# Mutating a minibinder against flagellar FliJ

The target was the flagellar protein FliJ from Pseudomonadota.

Target sequence: MKSQTSLNRLADLREQEVDRLTSEVASKERLRERYRRNLERLEQLCHSTGASGAWSPALSMNCGDYKQAVMTLAAAHREELALHDADMAVSQNALTAAFRQHEALSQFLVRQENRHQRAREAREQKRQDDMATQVWLRGQS

Starting binder sequence: MSEAFREFLRVLLNIAAIDDDDDDDWDEDLSDEELDAAHDWLMKNPAGDYTPAQLKKMLRGLPEYLAENQ

Predicted complex (target, then binder):
């Protein structure tokens, strides 16, 4: 009984860790989407035939200089996304491990409760049998 | 100011938002004052001599930038 209560507290702590990691992964997935959108915009700028010298002075470097600047930003942002994907994979693996530990403990606790329930039912059946015997014995008198 | 320049600035600012761990993308249209200031700032910082974070910092402190560059 005391060790079962301690295991229930451990299960609660593991569930809290699963919840924390779930939130962490969700946040990293939102950040990944921001990276993806920025790269899409940079790629659209790279494919624009409007990359002529008619742009603003800051982007009206010659056409090659503008395209090189966009390509450099895209390459750098792509590298940052790759680093983020690696970091997100670490969190995803941690979540998977935490979930498996919680599920293993949860299944153990279910089995222990089933054992307890069967034992309680057996004791209750014996108590009812003993009481029926006592009633029968009293009636003999 | 061309639509391409506006889109380039939006990309720079959204890259900077990630670099600063800002949860907010820069999705609002830049005001004419912000566009003019960004243009002026980029003319002072040749291609390759700036970062998106520096541009964002300048625009967040636009009153101070304008006062210092009068």
């Amino acid at each position: 009984m005391k060790s079962q209560t301690s295991l229930n507290r451990l299960a609660d702590l593991r569930e809290q860790e699963v919840d924390r990691l779930t939130s962490e992964v969700a946040s990293k997935e939102r950040l990944r989407e921001r990276y993806r959108r920025n790269l899409e915009r940079l790629e659209q700028l790279c494919h624009s035939t409007g990359a002529s010298g008619a742009w603003s002075p800051a982007l009206s470097m010659n056409c090659g200089d503008y395209k090189q600047a966009v390509m450099t930003l895209a390459a750098a942002h792509r590298e940052e996304l790759a680093l983020h994907d690696a970091d997100m994979a670490v969190s995803q693996n941690a979540l998977t491990a935490a979930f498996r530990q919680h599920e293993a403990l949860s299944q153990f606790l279910v089995r222990q409760e089933n054992r307890h329930q069967r034992a309680r039912e057996a004791r209750e059946q014996k108590r009812q049998d003993d009481m029926a015997t006592q009633v029968w014995l009293r009636g003999q008198s | 100011m061309s639509e391409a320049f506006r889109e380039f600035l939006r990309v720079l600012l959204n890259i900077a938002a990630i670099d600063d761990d800002d949860d907010d993308d820069w999705d609002e249209d830049l005001s004419d004052e912000e566009l003019d200031a960004a243009h002026d700032w980029l003319m002072k910082n040749p291609a390759g001599d700036y970062t998106p974070a520096q541009l964002k910092k300048m625009l967040r402190g636009l009153p101070e930038y304008l006062a210092e560059n009068q």

All structures and outcomes were computed rather than measured, with each effect resting on a structure prediction model's score for the interface.

## 1. D27L

The loop mutation D27L made the binder less likely to bind, by the model. The aspartate had grazed target R41, whereas leucine found no lasting partner and the binder shifted. So faint a contact hardly explained the result. The starting sequence remained the working design.

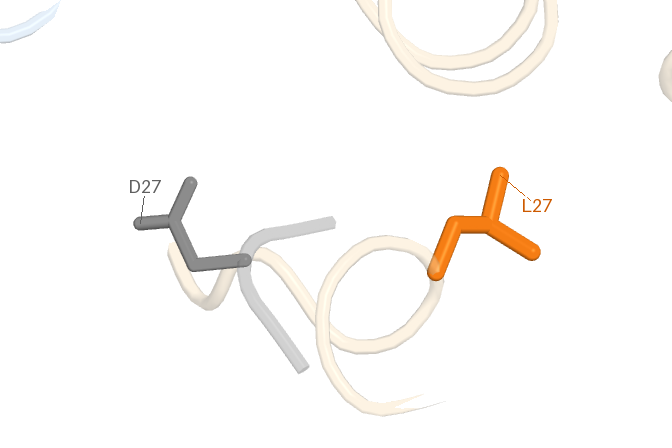
D27L with the old binder laid onto the new pose, old side chain gray and new orange; target residues, blue in close-ups, are too distant to appear. These views use one predicted model apiece and draw its polar contacts as dashes; a bond that most other predictions lack is treated as absent in the text.

## 2. K44R, L59I and L66V

Combining K44R in helix 2 with L59I and L66V in helix 3 was inferior by the score. None of the original residues had held a stable target contact, yet the model could not place the variant reliably. The mutations may have disturbed the binder's own fold.

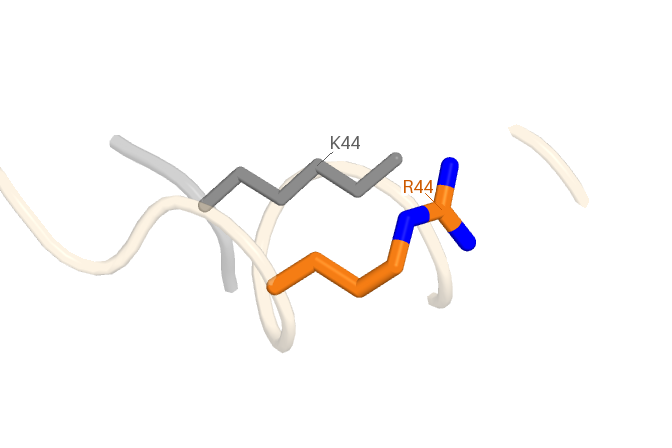
K44R, with the variant laid onto the earlier pose and no target residue in range.

## 3. D21G, A47P and L55M

With D21G and A47P in loops and L55M in helix 3, the variant was expected to be a stronger binder and became the working design. None of these positions had consistently touched FliJ. Now P47 rested against target M61 and A69, and M55 against target T72 and L73, while G21 stayed free.

Binder D23 and D24 also gained backbone hydrogen bonds to target R34, and binder P52 met target A76. The broader nonpolar contact plausibly helped, although no mutation could be credited alone.

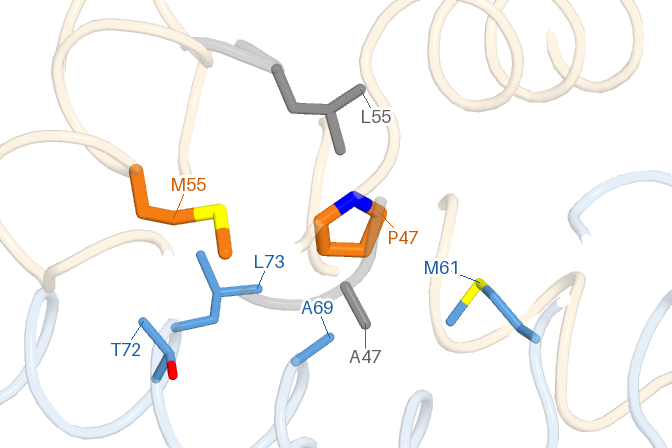
L55M and A47P beside target M61, A69, T72 and L73, with the old binder laid onto the new pose.

## 4. A4G, V11E and D25W

A4G and V11E in helix 1, with D25W in the following loop, were expected to reduce affinity greatly. V11 had lain against target R41 and L42; glutamate met Q44 and L45 instead. Tryptophan traded D25's salt bridge to target R34 for packing against R41, and position 4 remained peripheral.

The binder shifted, separating its F8 from target V70 and its L12 from target L73. A charge on the helix's hydrophobic face was one likely cause.

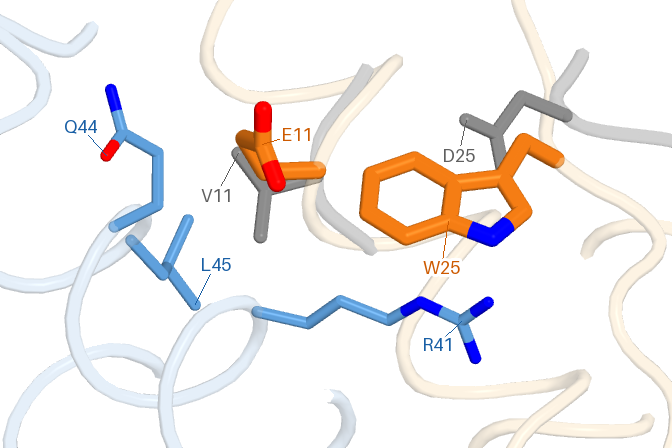
V11E and D25W beside target R41, Q44 and L45, with the old binder laid onto the new pose.

## 5. F5M

F5M in helix 1 was superior by the score and was carried into the working design. Phenylalanine had contacted target W55 and L59; methionine kept only W55, and binder D19 now approached the similarly charged target E80. These contacts did not explain the gain, though a flexible side chain may have fitted this target loop more easily.

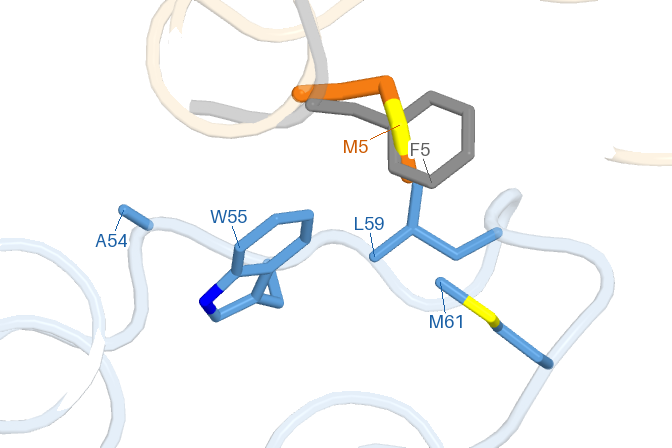
F5M with target A54, W55, L59 and M61.

## 6. V11D, N14W and M55I

The variant bearing V11D and N14W in helix 1 and M55I in helix 3 was far less likely to bind, by the model. No dependable binding arrangement emerged. Previously, V11 had met target R41 and L42, M55 had covered target A69, T72 and L73, and N14 had only skimmed the surface. Aspartate, charged and poor at forming helices, was a plausible culprit, but the bulky tryptophan or branched isoleucine could have contributed.

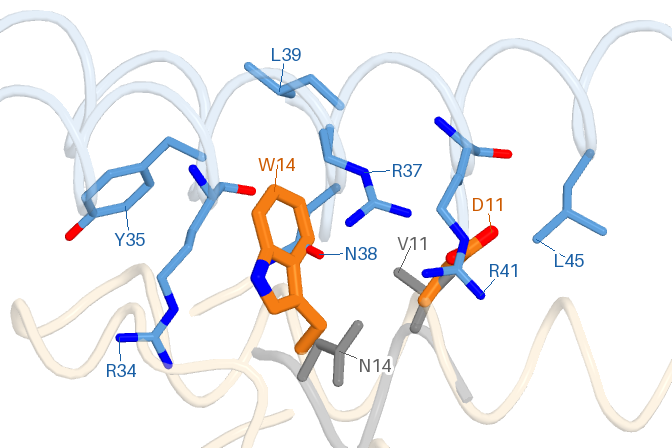
N14W and V11D laid onto the earlier pose, near target residues including R34, N38, R41 and L45.

## 7. M43L, P47M and Y50K

M43L in helix 2, with P47M and Y50K in the next loop, left the score essentially level and was not adopted. Position 47 kept target A69 but lost M61, position 43 gave up a faint contact with target S60, and position 50 still brushed target T72. This edge of the interface appeared tolerant.

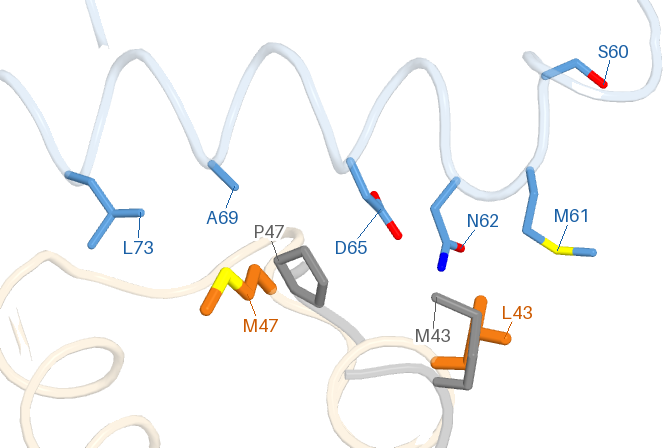
P47M and M43L near target S60, M61, N62, D65, A69 and L73.

## 8. E7D, D22E and L59R

Together, E7D in helix 1, D22E in the loop and L59R in helix 3 were expected to give a weaker binder. E7 had formed a salt bridge with target R41 and leaned on L45; the shorter aspartate lost the bridge and scarcely reached L45. E22 preserved the backbone hydrogen bond to target R34. R59 gained a salt bridge with target E80, evidently too little to offset the combination's costs.

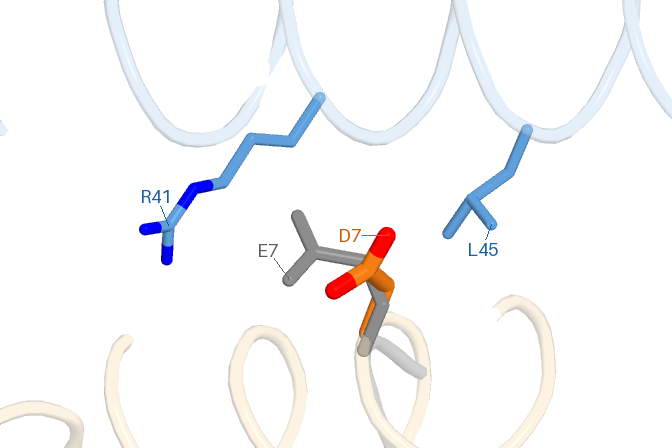
E7D with target R41 and L45.

## 9. D27L

D27L, now made in the updated working design, was far inferior by the score. Here D27 had formed a salt bridge with target R41, and leucine offered no replacement contact. The binder moved, its E7 leaving target L45 and its D23 losing the hydrogen bond to target R34. A large hydrophobic residue may have unsettled this acidic loop, beyond simply removing a charge.

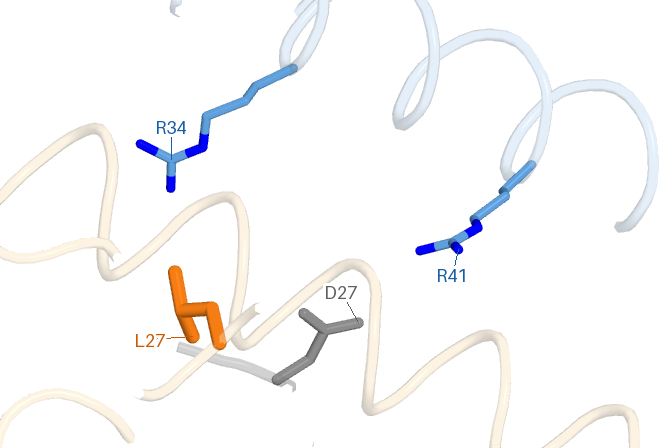
D27L with target R34 and R41.

## 10. D27W, M43Q and K56R

The loop mutation D27W, joined by M43Q in helix 2 and K56R in helix 3, was expected to reduce affinity. W27 and Q43 made no persistent contact, so position 27's bridge to target R41 disappeared. Arginine retained lysine's salt bridge with target E80 but not its packing. Binder M5 and L12 also parted from target W55 and L73, respectively, suggesting a cost spread over several sites.

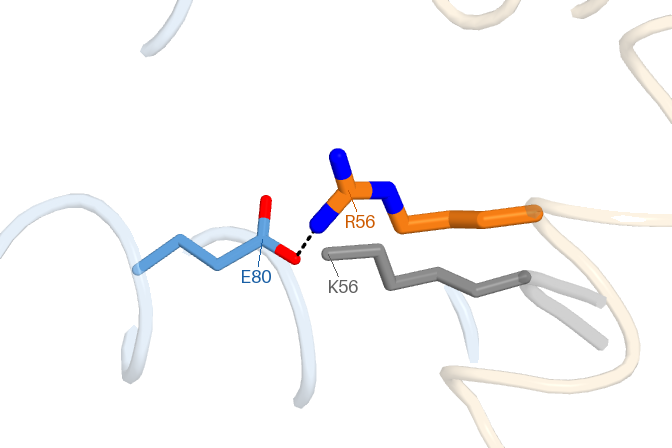
K56R with target E80.

## 11. E7S, D24N and D27G

With E7S in helix 1 and D24N and D27G in the loop, the variant was about as likely to bind, by the model, and the working design stood. Both salt bridges to target R41 vanished, but binder S7 and R10 packed against that arginine. N24 kept the backbone hydrogen bond to target R34. The bridges therefore seemed dispensable in this combination.

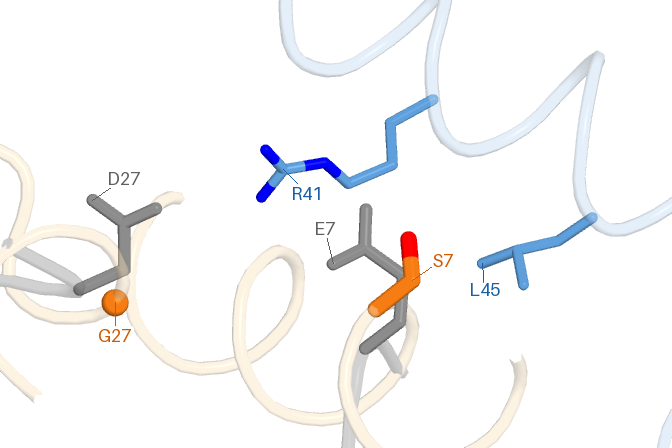
E7S and D27G with target R41 and L45.

## 12. F8N, D27T and L42F

F8N in helix 1, D27T in the loop and L42F in helix 2 were expected to produce a much weaker binder. Its placement on FliJ was uncertain. F8 had nestled among target L45, Y66, V70 and L73, a hydrophobic patch ill suited to small, polar asparagine. Losing the ring probably mattered, although D27's bridge to target R41 and binder L42's light touch on target M61 were also at stake.

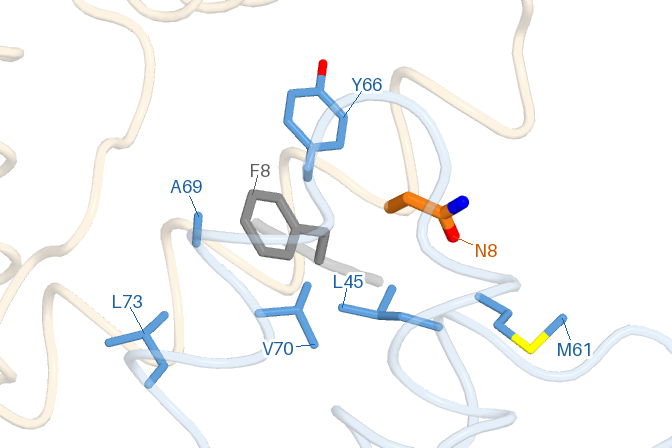
F8N with target L45, M61, Y66, A69, V70 and L73.

## 13. V11A, M43Y and M55Q

One mutation in each helix, V11A, M43Y and M55Q, left the variant inferior by the score. A11 kept target L42 and made a backbone hydrogen bond to N38, but lost R41. Q55 only grazed target T72 and L73, where methionine had fitted closely. Although Y43 reached target A58 and L59, binder L12 lost target L73 and binder I15 lost target H77. The new contacts apparently could not replace central hydrophobic packing.

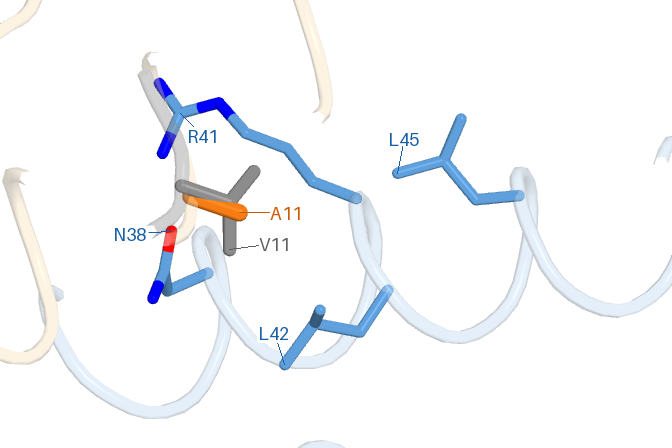
V11A with target N38, R41, L42 and L45.

## 14. T51S

T51S, in the loop before helix 3, was expected to leave affinity about unchanged and was not kept. Both side chains merely brushed target T72, so threonine's methyl group seemed unimportant. Binder M5 lost target W55 without evident cost.

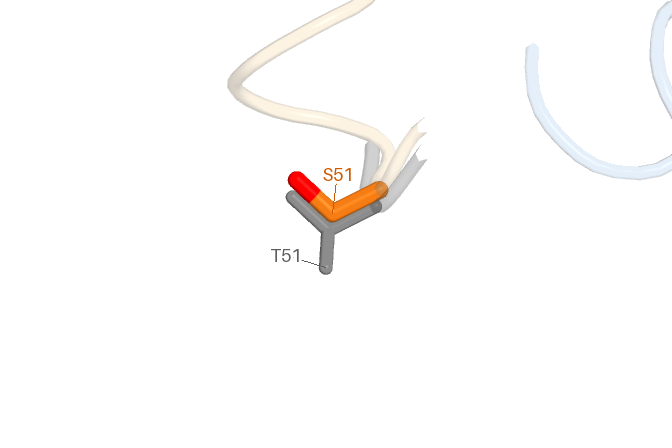
T51S, with no target residue near enough to draw.

## 15. D22Y

The loop mutation D22Y scored on a par with the working design and was set aside. Tyrosine maintained the hydrogen bond to target R34, as suited an interaction made through the backbone. Binder S2 gained packing and a hydrogen bond with target A58, while binder M5 left target W55.

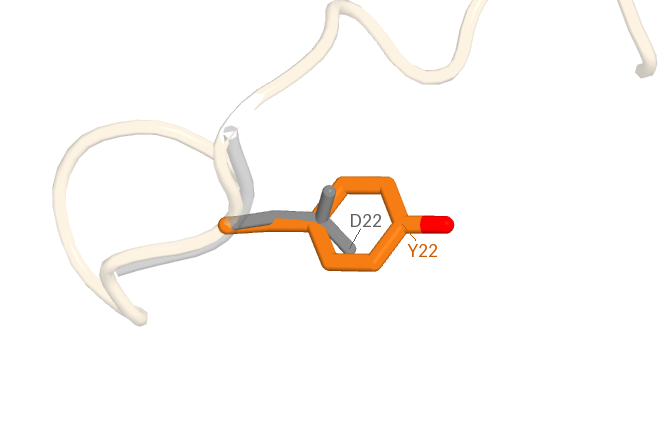
D22Y, with no target residue within drawing distance.

## 16. A4L

A4L in helix 1 made binding neither more nor less likely, by the model, and alanine was retained. Leucine added target L45 and A54 to the existing W55 contact. The structure did not reveal why this extra packing brought no benefit.

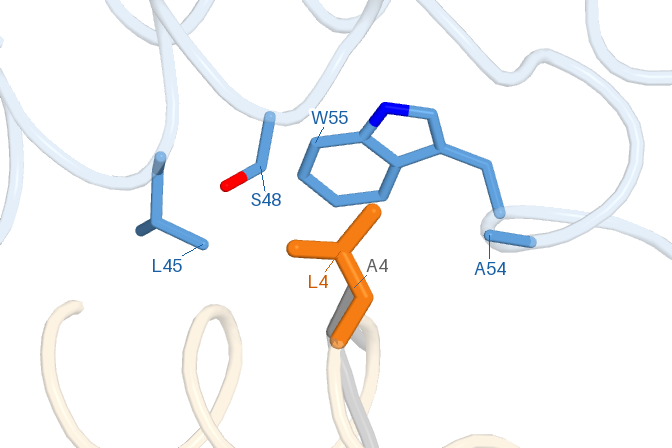
A4L with target L45, S48, A54 and W55.

## 17. E7Q, F8I and M55A

E7Q and F8I in helix 1, plus M55A in helix 3, were expected to reduce affinity sharply. The model found no trustworthy complex. The mutations removed a charge facing target R41, the ring beside target Y66 and V70, and most of the side chain covering target A69, T72 and L73. Shrinking two hydrophobic anchors at once was a likely explanation.

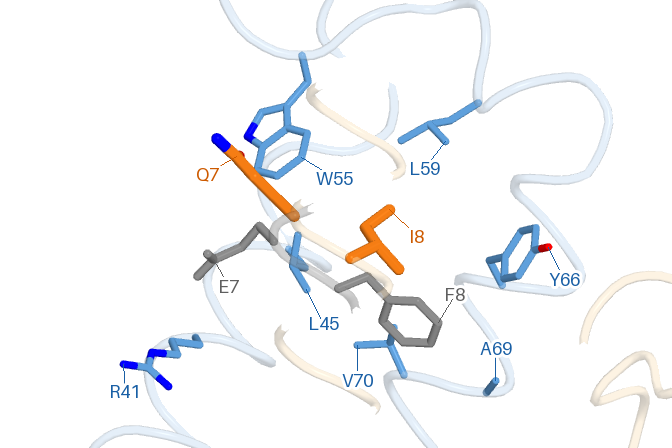
F8I and E7Q near target residues including R41, L45, Y66 and V70.

## What FliJ wants from a binder

The best design was variant 5, carrying F5M, D21G, A47P and L55M, and it was far superior to the start by the score.

Final sequence: MSEAMREFLRVLLNIAAIDDGDDDDWDEDLSDEELDAAHDWLMKNPPGDYTPAQMKKMLRGLPEYLAENQ

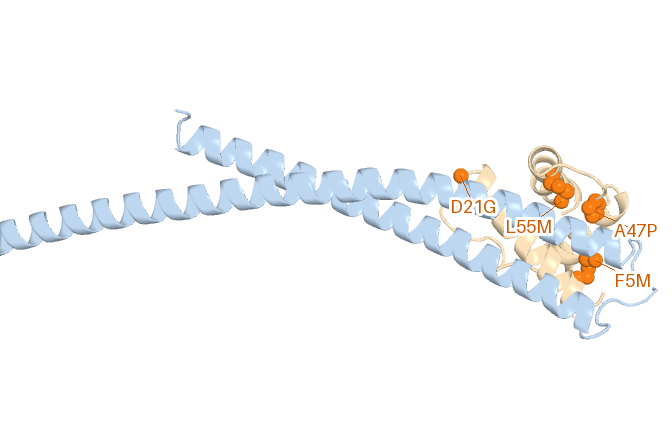
The final complex, with the target pale blue, the binder pale orange and side chains that differ from the start as orange spheres.

The predictions favored a hydrophobic face on binder helix 1: aromatic F8 against target L45, Y66, V70 and L73, followed by aliphatic V11, L12, I15 and I18. Methionine was preferred to phenylalanine at position 5, beside target W55. Binder P47, P52 and M55 formed a second nonpolar patch around target A69, T72, L73 and A76, bordered by a salt bridge from binder K56 to target E80.

The binder's acidic loop engaged target R34 through backbone hydrogen bonds, which survived substitutions at positions 22 and 24, and through D25's salt bridge. Binder E7 and D27 paired with target R41, although one variant managed without both bridges.

The predictions disfavored large hydrophobic residues at binder position 27. They also disfavored every variant that put a charge at position 11 or replaced F8 or M55, though those mutations were only tested alongside others.